Mutations at the interface of an antibody Fv with PurS

The target is PurS from Alphaproteobacteria, a subunit of the purine biosynthesis enzyme phosphoribosylformylglycinamidine synthase. Its site comprises a C-terminal strand, an adjacent lysine-rich helix and nearby loops.

Target sequence: MNYKIEICVKLKNDVLDPQGKAIQKAAYSMGLKNISEINQGKFFEIVIRNANNLDKAKKLASELADKLLVNKIIENYEIASVKKI

Starting Fv: VH: EVQLVESGGGLVQPGGSLRLSCVASGLSLEDAAASWVRQAPGKGLEWVSAIKAYQDSTYYSDSVKGRFTISRDSSMNTLYLQMDSLRVEDTAVYFCARYGWEETEDELTLIRGFAYWGQGTLVTVSS VL: QSVVTQPPSVSAAPGQKVTISCSGGSFNIGRNYVSWYQQLPGTAPKLLIYDDNKRPSGIPDRFSGSKSGTSATLDITGLQTGDEADYYCGTYDSSTDGWVFGGGTKLTVL

Predicted structure:
Amino acid sequence: MNYKIEICVKLKNDVLDPQGKAIQKAAYSMGLKNISEINQGKFFEIVIRNANNLDKAKKLASELADKLLVNKIIENYEIASVKKI
Amino acid sequence: EVQLVESGGGLVQPGGSLRLSCVASGLSLEDAAASWVRQAPGKGLEWVSAIKAYQDSTYYSDSVKGRFTISRDSSMNTLYLQMDSLRVEDTAVYFCARYGWEETEDELTLIRGFAYWGQGTLVTVSS
Amino acid sequence: QSVVTQPPSVSAAPGQKVTISCSGGSFNIGRNYVSWYQQLPGTAPKLLIYDDNKRPSGIPDRFSGSKSGTSATLDITGLQTGDEADYYCGTYDSSTDGWVFGGGTKLTVL
């Protein structure tokens, strides 16, 4: 069975976000002066084929995130949903 | 049926140590965020520590940083709290709590809140 | 003294509605999902509301949550004597990198 999995990846709270700060500075220069903070992350939609059930699909997604999607030194991730498609 | 069962509480002198355990059945302690939450007699809930799903990332309240260590053994489906340098103000009932999953036939959606709780274990720190 | 505040008590008659507030700041309620918990005397807490306004399976719709800015609200309609309990809000606090609960509200059903 096929499953769609949503994963959110964010920087750890104590890690600086230079891209978010650069975007906020650019927004200020464009006249968007009420934006006090921009924080950036990654979002993944993953399709897994031939998993046995929702829990097995979730487990496989966690292995993918641990090995490839996430720099564990500076980032955390959260599996938000698993849906049969 | 889902259960979280805490153990390891007891009477200990200030400066002493205890290790709390929380054994889960009917659910995995690996696949959602897990926490220790304490409640001093007659007081409200106080978050103590958490460990993220599938990750070694741990978090502590300022009141316990450097003294308490949370850990998880996924093969034993057990959450631990190592409590060192105990103080009188650590006296409380300690609950194991975990985030949940809302489940339908075709979907799991993360519940970002403590959907599961144990019944607690009492830690008394007294001379 | 939690950084997230609740009234210490509220009361109402059976069948009435009660509103419990939860006030915080931009780094907790303002940025993060709020959840609500019921604690009956002598028992562990029970999740009532998650993600600001969602009910887990098994929670009746007379419990509802909402959030505006840095304040969250739990509404309980059709009060029953069995609703007499302590109620807590909770959320993540981005400034401390930790979870925080409100101080709790004792509901009395008169």

Numbering is sequential along each chain. Antibody residues are marked VH or VL, and unmarked residues belong to the target. All structures and binding effects described here, however plausible, are computed rather than measured. Each trial mutates the best design so far, called the reference, and is compared with it.

1. Tryptophan in place of VH Glu30 (CDR-H1), with serine in place of VH Leu108 (CDR-H3), is predicted to be harmless but no improvement, and the reference stays. The salt bridge to Lys59 disappears. The serine keeps the Leu54 contact and backbone hydrogen bond to Val82, and hydrogen-bonds to Lys58 instead of packing against it. A new salt bridge from VH Glu103 to Lys58 may offset the loss.

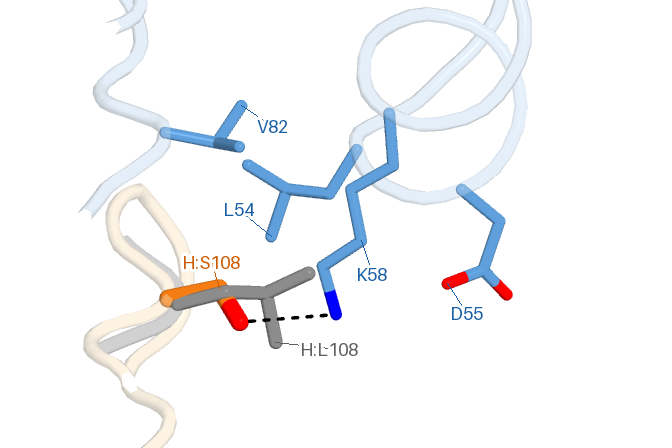
Serine replacing VH Leu108 near Leu54, Lys58 and Val82, with old side chains gray, new ones orange and target residues blue. Each close-up shows one of several predicted models, with close polar atoms joined by dashes; some don't hold up in repeat predictions, and the text doesn't count them.

2. With tryptophan in place of VH Leu108 and leucine in place of VL Tyr92 (CDR-L3), the design outperforms the reference in silico and replaces it. The indole gives up Lys58 but spans Leu54, Val82 and Lys84, plausibly covering more nonpolar surface. The VL mutation removes only a marginal contact with Asn13, though its contribution cannot be separated.

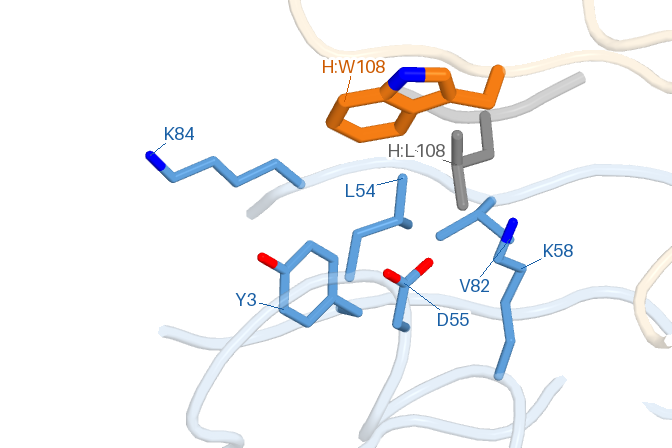
Tryptophan replacing VH Leu108 near Leu54, Val82 and Lys84.

3. Glutamate in place of VH Asp31 (CDR-H1) and aspartate in place of VL Ser94 (CDR-L3) are together predicted to be harmful. The longer VH acid still pairs with Lys58 and still lies near the like-charged Asp55. The VL residue exchanges a backbone hydrogen bond to Asn13 for packing. These small changes do not clearly explain the result.

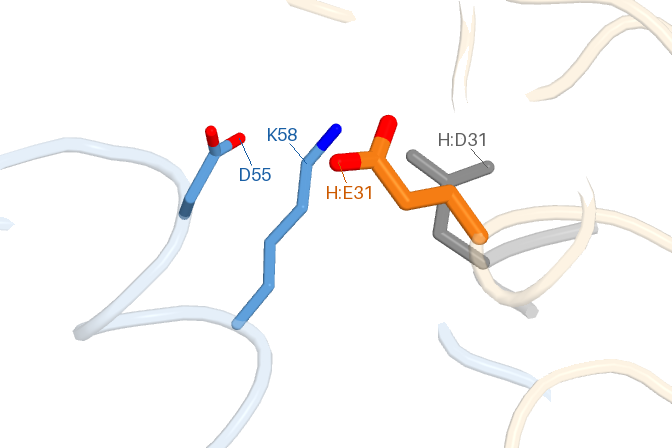
Glutamate replacing VH Asp31 beside Asp55 and Lys58.

4. Tyrosine in place of VH Trp101 and isoleucine in place of VH Trp108, both in CDR-H3, are predicted to be severely damaging. The tyrosine rests against Lys58 rather than Ile79, and the isoleucine packs only against Leu54. Shrinking both side chains probably uncovers hydrophobic surface along the strand.

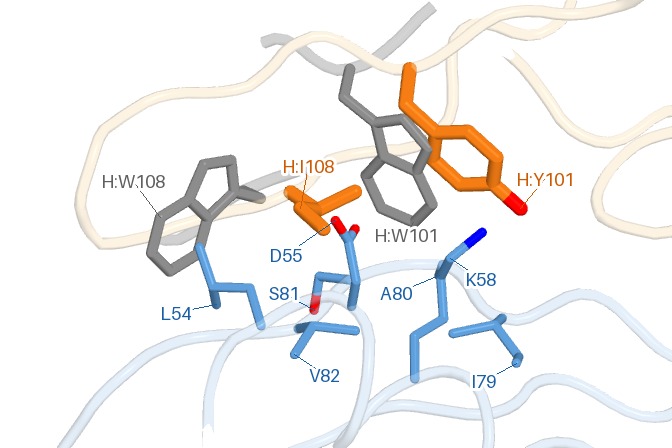
Tyrosine and isoleucine replacing VH Trp101 and VH Trp108 near Leu54, Lys58, Ile79 and Val82.

5. A variant with arginine in place of VH Tyr54 (CDR-H2) and phenylalanine in place of VH Tyr99 (CDR-H3) underperforms in silico. The ring of VH Tyr54 lies against Lys58, Ser62 and Ile79, whereas arginine only grazes the site and brings positive charge toward the helix lysines. Both CDR-H1 salt bridges are lost, as is a faint contact between VH Tyr99 and Glu78.

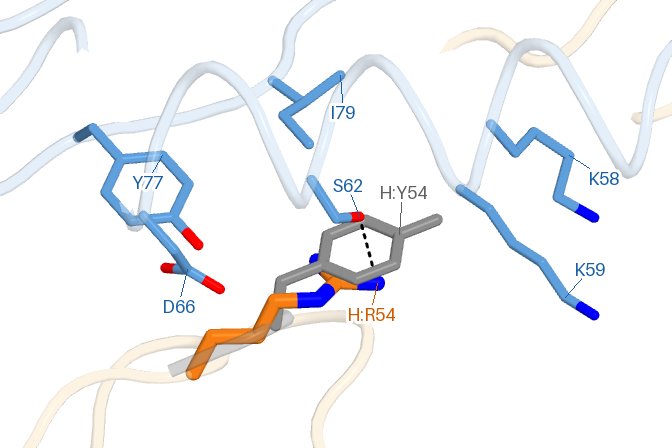
Arginine replacing VH Tyr54 near Lys58, Ser62 and Ile79.

6. Proline in place of both VH Glu107 and VH Leu110 (CDR-H3) is predicted to be very harmful. No reliable binding pose emerges. In the reference, the glutamate only brushes Val82 and Lys83, but the leucine packs against Glu78 and Ala80 and forms a backbone hydrogen bond with Ala80. Proline lacks an amide hydrogen and restricts the backbone, so it may prevent this strand pairing.

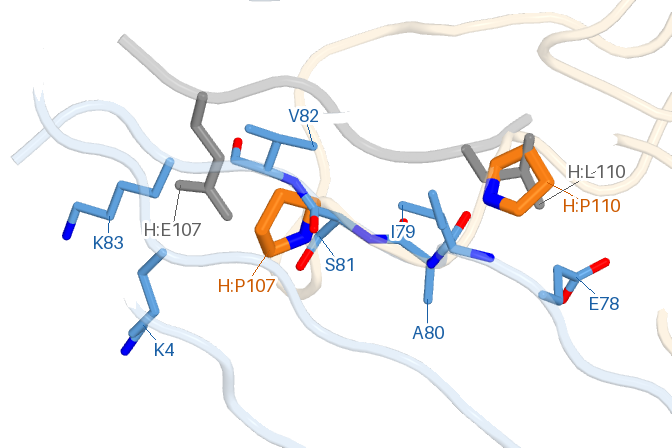
Prolines replacing VH Glu107 and VH Leu110, overlaid on the reference pose beside Glu78 to Lys83.

7. For tryptophan in place of VH Leu110 and asparagine in place of VL Arg31 (CDR-L1), the prediction is heavy damage. The model cannot place this Fv with confidence, so explanations are tentative. An indole may be too bulky for the leucine's position over Ala80, and asparagine cannot reproduce the arginine's salt bridge to Glu37.

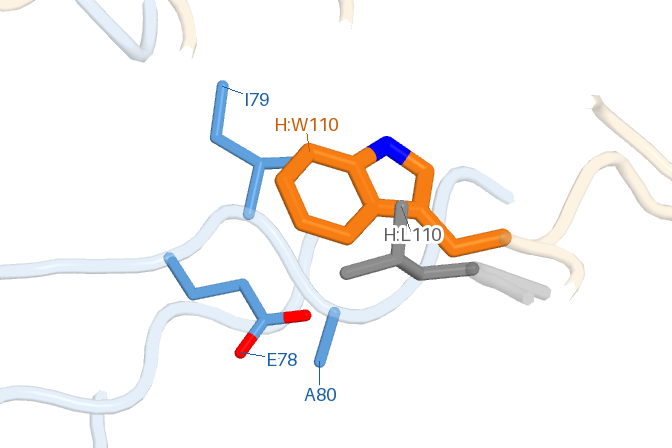
Tryptophan replacing VH Leu110 near Glu78, Ile79 and Ala80.

8. Serine in place of VH Gln55 (CDR-H2), combined with isoleucine in place of VH Trp108, underperforms in silico. Serine hydrogen-bonds to Asn76 but loses the glutamine's packing and hydrogen bond with Tyr77. Isoleucine retains Val82 while missing Leu54 and Lys84. Both replacements may be too short to bridge the same surfaces.

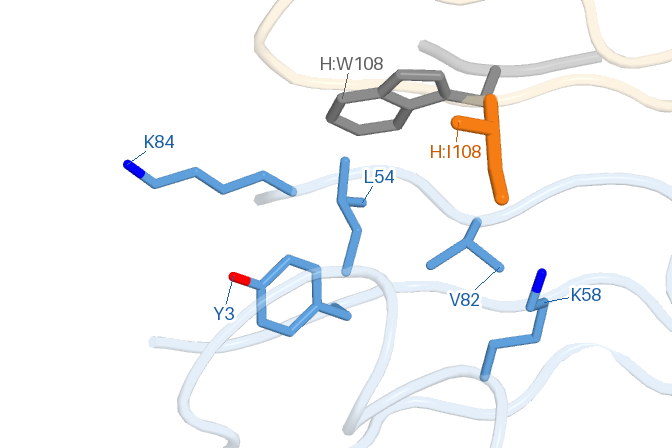
Isoleucine replacing VH Trp108 near Leu54, Val82 and Lys84.

9. Arginine in place of VH Lys52 and aspartate in place of VH Ser57, both in CDR-H2, are predicted to be advantageous, and this design becomes the reference. Arginine packs against Asn76 as lysine did. Where serine hardly reached Asn76, aspartate hydrogen-bonds to it and forms a salt bridge with Lys12, a likely source of the gain. VH Gln55 also acquires a hydrogen bond to Asn76.

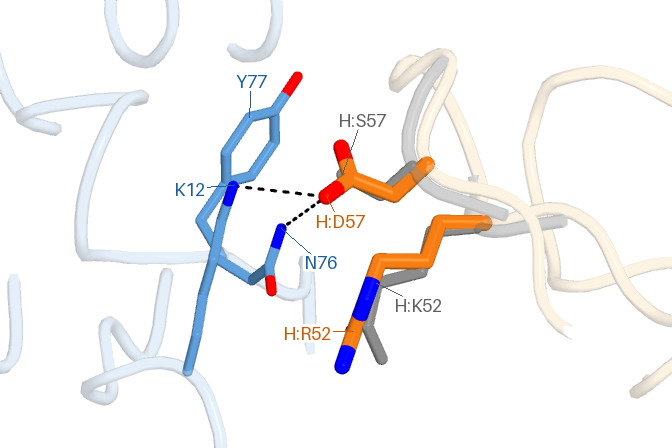
Arginine and aspartate replacing VH Lys52 and VH Ser57 near Lys12 and Asn76.

10. Introducing aspartate in place of VH Tyr59 (CDR-H2) and leucine in place of VL Asp97 (CDR-L3) is predicted to be harmful. The tyrosine's light contact with Asn76 vanishes. Leucine still touches Asn13 but cannot accept a hydrogen bond as the carboxylate did, and VH Gln55 loses its bond to Asn76. This polar patch seems to prefer polar partners.

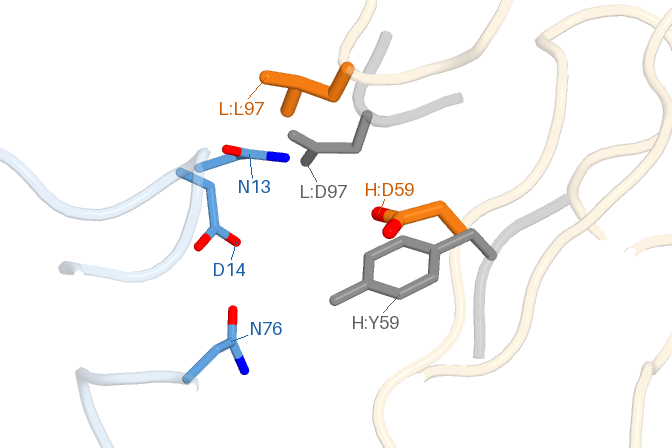
Aspartate and leucine replacing VH Tyr59 and VL Asp97 near Asn76 and Asn13.

11. With arginine in place of VH Gln55 and tyrosine in place of VH Arg112 (CDR-H3), the design underperforms by a wide margin in silico. The new arginine forfeits hydrogen bonds to Asn76 and Tyr77 and sits near Lys12, which probably repels it. VH Asp57 loses both its partners. Tyrosine cannot maintain the salt bridge to Glu78, and although VH Arg52 takes it over, that appears insufficient.

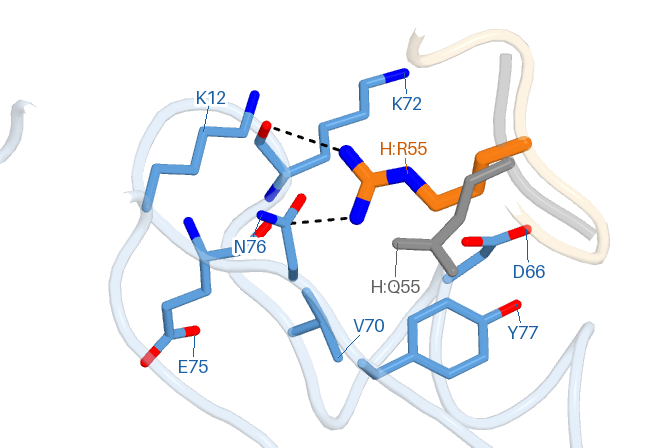
Arginine replacing VH Gln55 near Lys12, Lys72, Asn76 and Tyr77.

12. Asparagine in place of VH Tyr54 and arginine in place of VL Ser94 are jointly predicted to be damaging. Asparagine hydrogen-bonds to Ser62 and Tyr77 but abandons the packing against Lys58, Lys59 and Ile79. Arginine adds hydrogen bonds to Asn13 and a salt bridge to Glu37. The new polar contacts apparently fail to compensate for the missing ring.

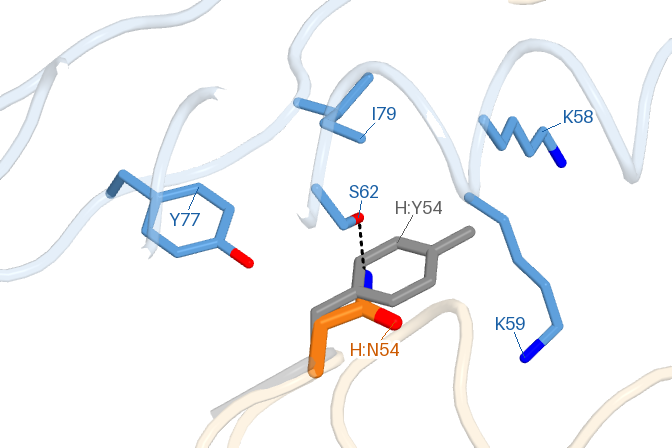
Asparagine replacing VH Tyr54 near Lys58, Ser62, Tyr77 and Ile79.

13. Serine in place of VH Asp57, with tyrosine in place of VL Arg31, underperforms in silico. Serine preserves the hydrogen bond to Asn76 but not the salt bridge to Lys12. Tyrosine trades the Glu37 salt bridge for a hydrogen bond to Asn39. Either lost charge pair could account for the decline.

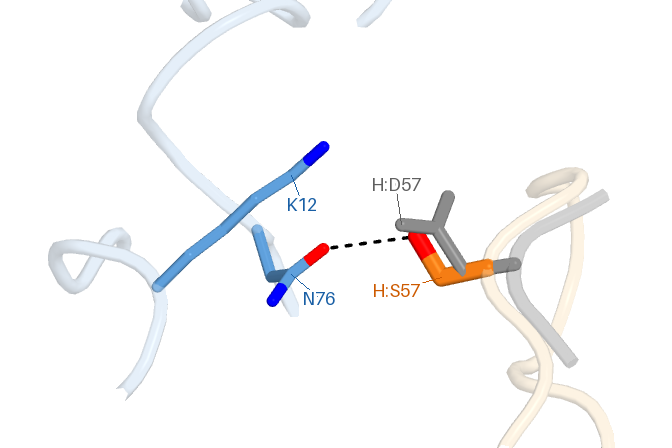
Serine replacing VH Asp57 beside Lys12 and Asn76.

14. Arginine in place of both VH Tyr54 and VH Thr109 (CDR-H3) is predicted to be harmful. The first keeps only Ser62 among the tyrosine's packing partners, while the second skims Ala80 and Ser81 just as threonine did. Hydrogen bonds from CDR-H2 to Asn76 also lapse. With trials 5 and 12, this suggests that the aromatic ring matters.

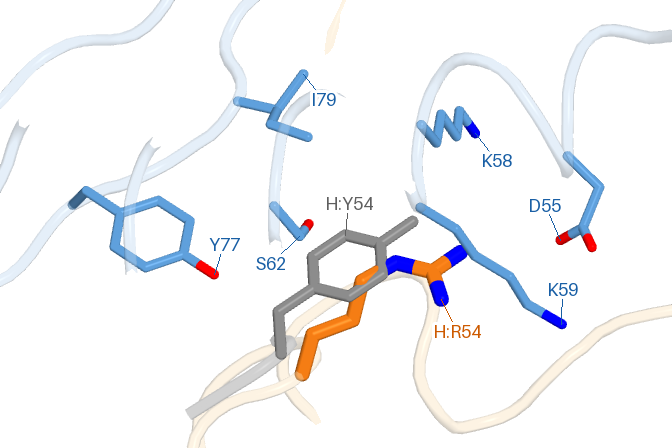
Arginine replacing VH Tyr54 near Lys58, Lys59, Ser62 and Ile79.

15. The combination of serine in place of VH Asp31 and asparagine in place of VH Asp57 underperforms in silico. Salt bridges to Lys58 and Lys12 fade to slight contacts, and the asparagine makes no hydrogen bond to Asn76. Removing the like charge near Asp55 does not seem to repay these losses. Because asparagine is close to aspartate in shape, charge is probably what counts at VH position 57.

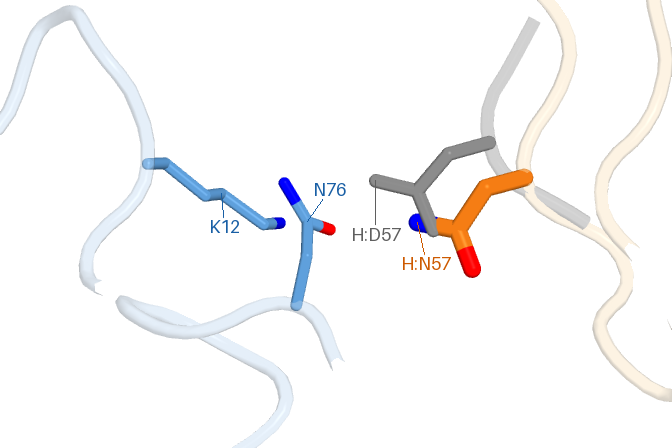
Asparagine replacing VH Asp57 beside Lys12 and Asn76.

16. Threonine in place of VH Ser28 (CDR-H1) and alanine in place of VH Gly113 (CDR-H3) are predicted to be helpful, giving a new reference. Threonine hydrogen-bonds to Asp55, whereas serine had no stable partner. Alanine, like glycine, makes no lasting target contact, but neighboring VH Arg112 now packs against Glu78 as well as pairing with its charge. Both mutations may act by steadying their loops.

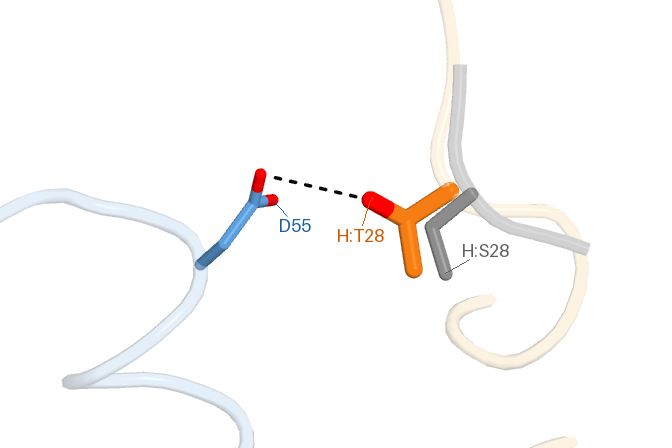
Threonine replacing VH Ser28 beside Asp55.

17. Tyrosine in place of VH Trp108 and glycine in place of VH Arg112 are predicted to be damaging. The smaller ring keeps Leu54 and the backbone bond to Val82 but no longer packs against Val82 or Lys84. Glycine loses all contact with Glu78. Both losses plausibly contribute.

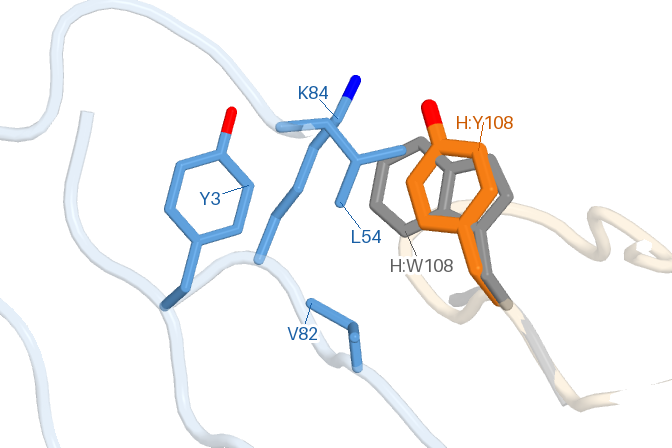
Tyrosine replacing VH Trp108 near Leu54, Val82 and Lys84.

The best design is that of trial 16, which also carries the mutations of trials 2 and 9. It far outperforms the starting Fv in silico, and its interface is modelled with confidence.

Final Fv: VH: EVQLVESGGGLVQPGGSLRLSCVASGLTLEDAAASWVRQAPGKGLEWVSAIRAYQDDTYYSDSVKGRFTISRDSSMNTLYLQMDSLRVEDTAVYFCARYGWEETEDEWTLIRAFAYWGQGTLVTVSS VL: QSVVTQPPSVSAAPGQKVTISCSGGSFNIGRNYVSWYQQLPGTAPKLLIYDDNKRPSGIPDRFSGSKSGTSATLDITGLQTGDEADYYCGTLDSSTDGWVFGGGTKLTVL

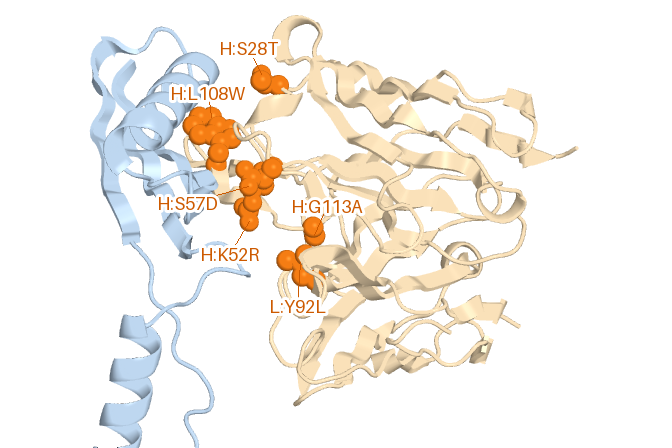
The final complex, with the target pale blue, the Fv pale orange and side chains that differ from the start as orange spheres.

The predictions favor a CDR-H3 that pairs its backbone with Ala80, Val82 and Lys84, through VH Leu110, VH Trp108 and VH Asp106. They favor large aromatic side chains between strand and helix: VH Trp108 over Leu54 and Val82, with VH Trp101 and VH Tyr54 against Ile79. Around this core, the preferred design matches charges, with VH Asp57 facing Lys12, VH Asp31 facing Lys58, VH Arg112 facing Glu78 and VL Arg31 facing Glu37. The salt bridge from VH Glu30 to Lys59 appears more dispensable. Polar side chains suit the rim, notably VH Gln55 at Asn76 and Tyr77, VH Thr28 at Asp55 and VL Asp97 at Asn13.

Because mutations were tested in pairs, individual assignments remain inferences. Within that limit, the predictions argue against proline in the pairing segment, tryptophan at VH position 110, arginine at VH positions 54 and 55 near the target's lysines, removal of the matched charges, and exchange of aromatic packing for polar contacts.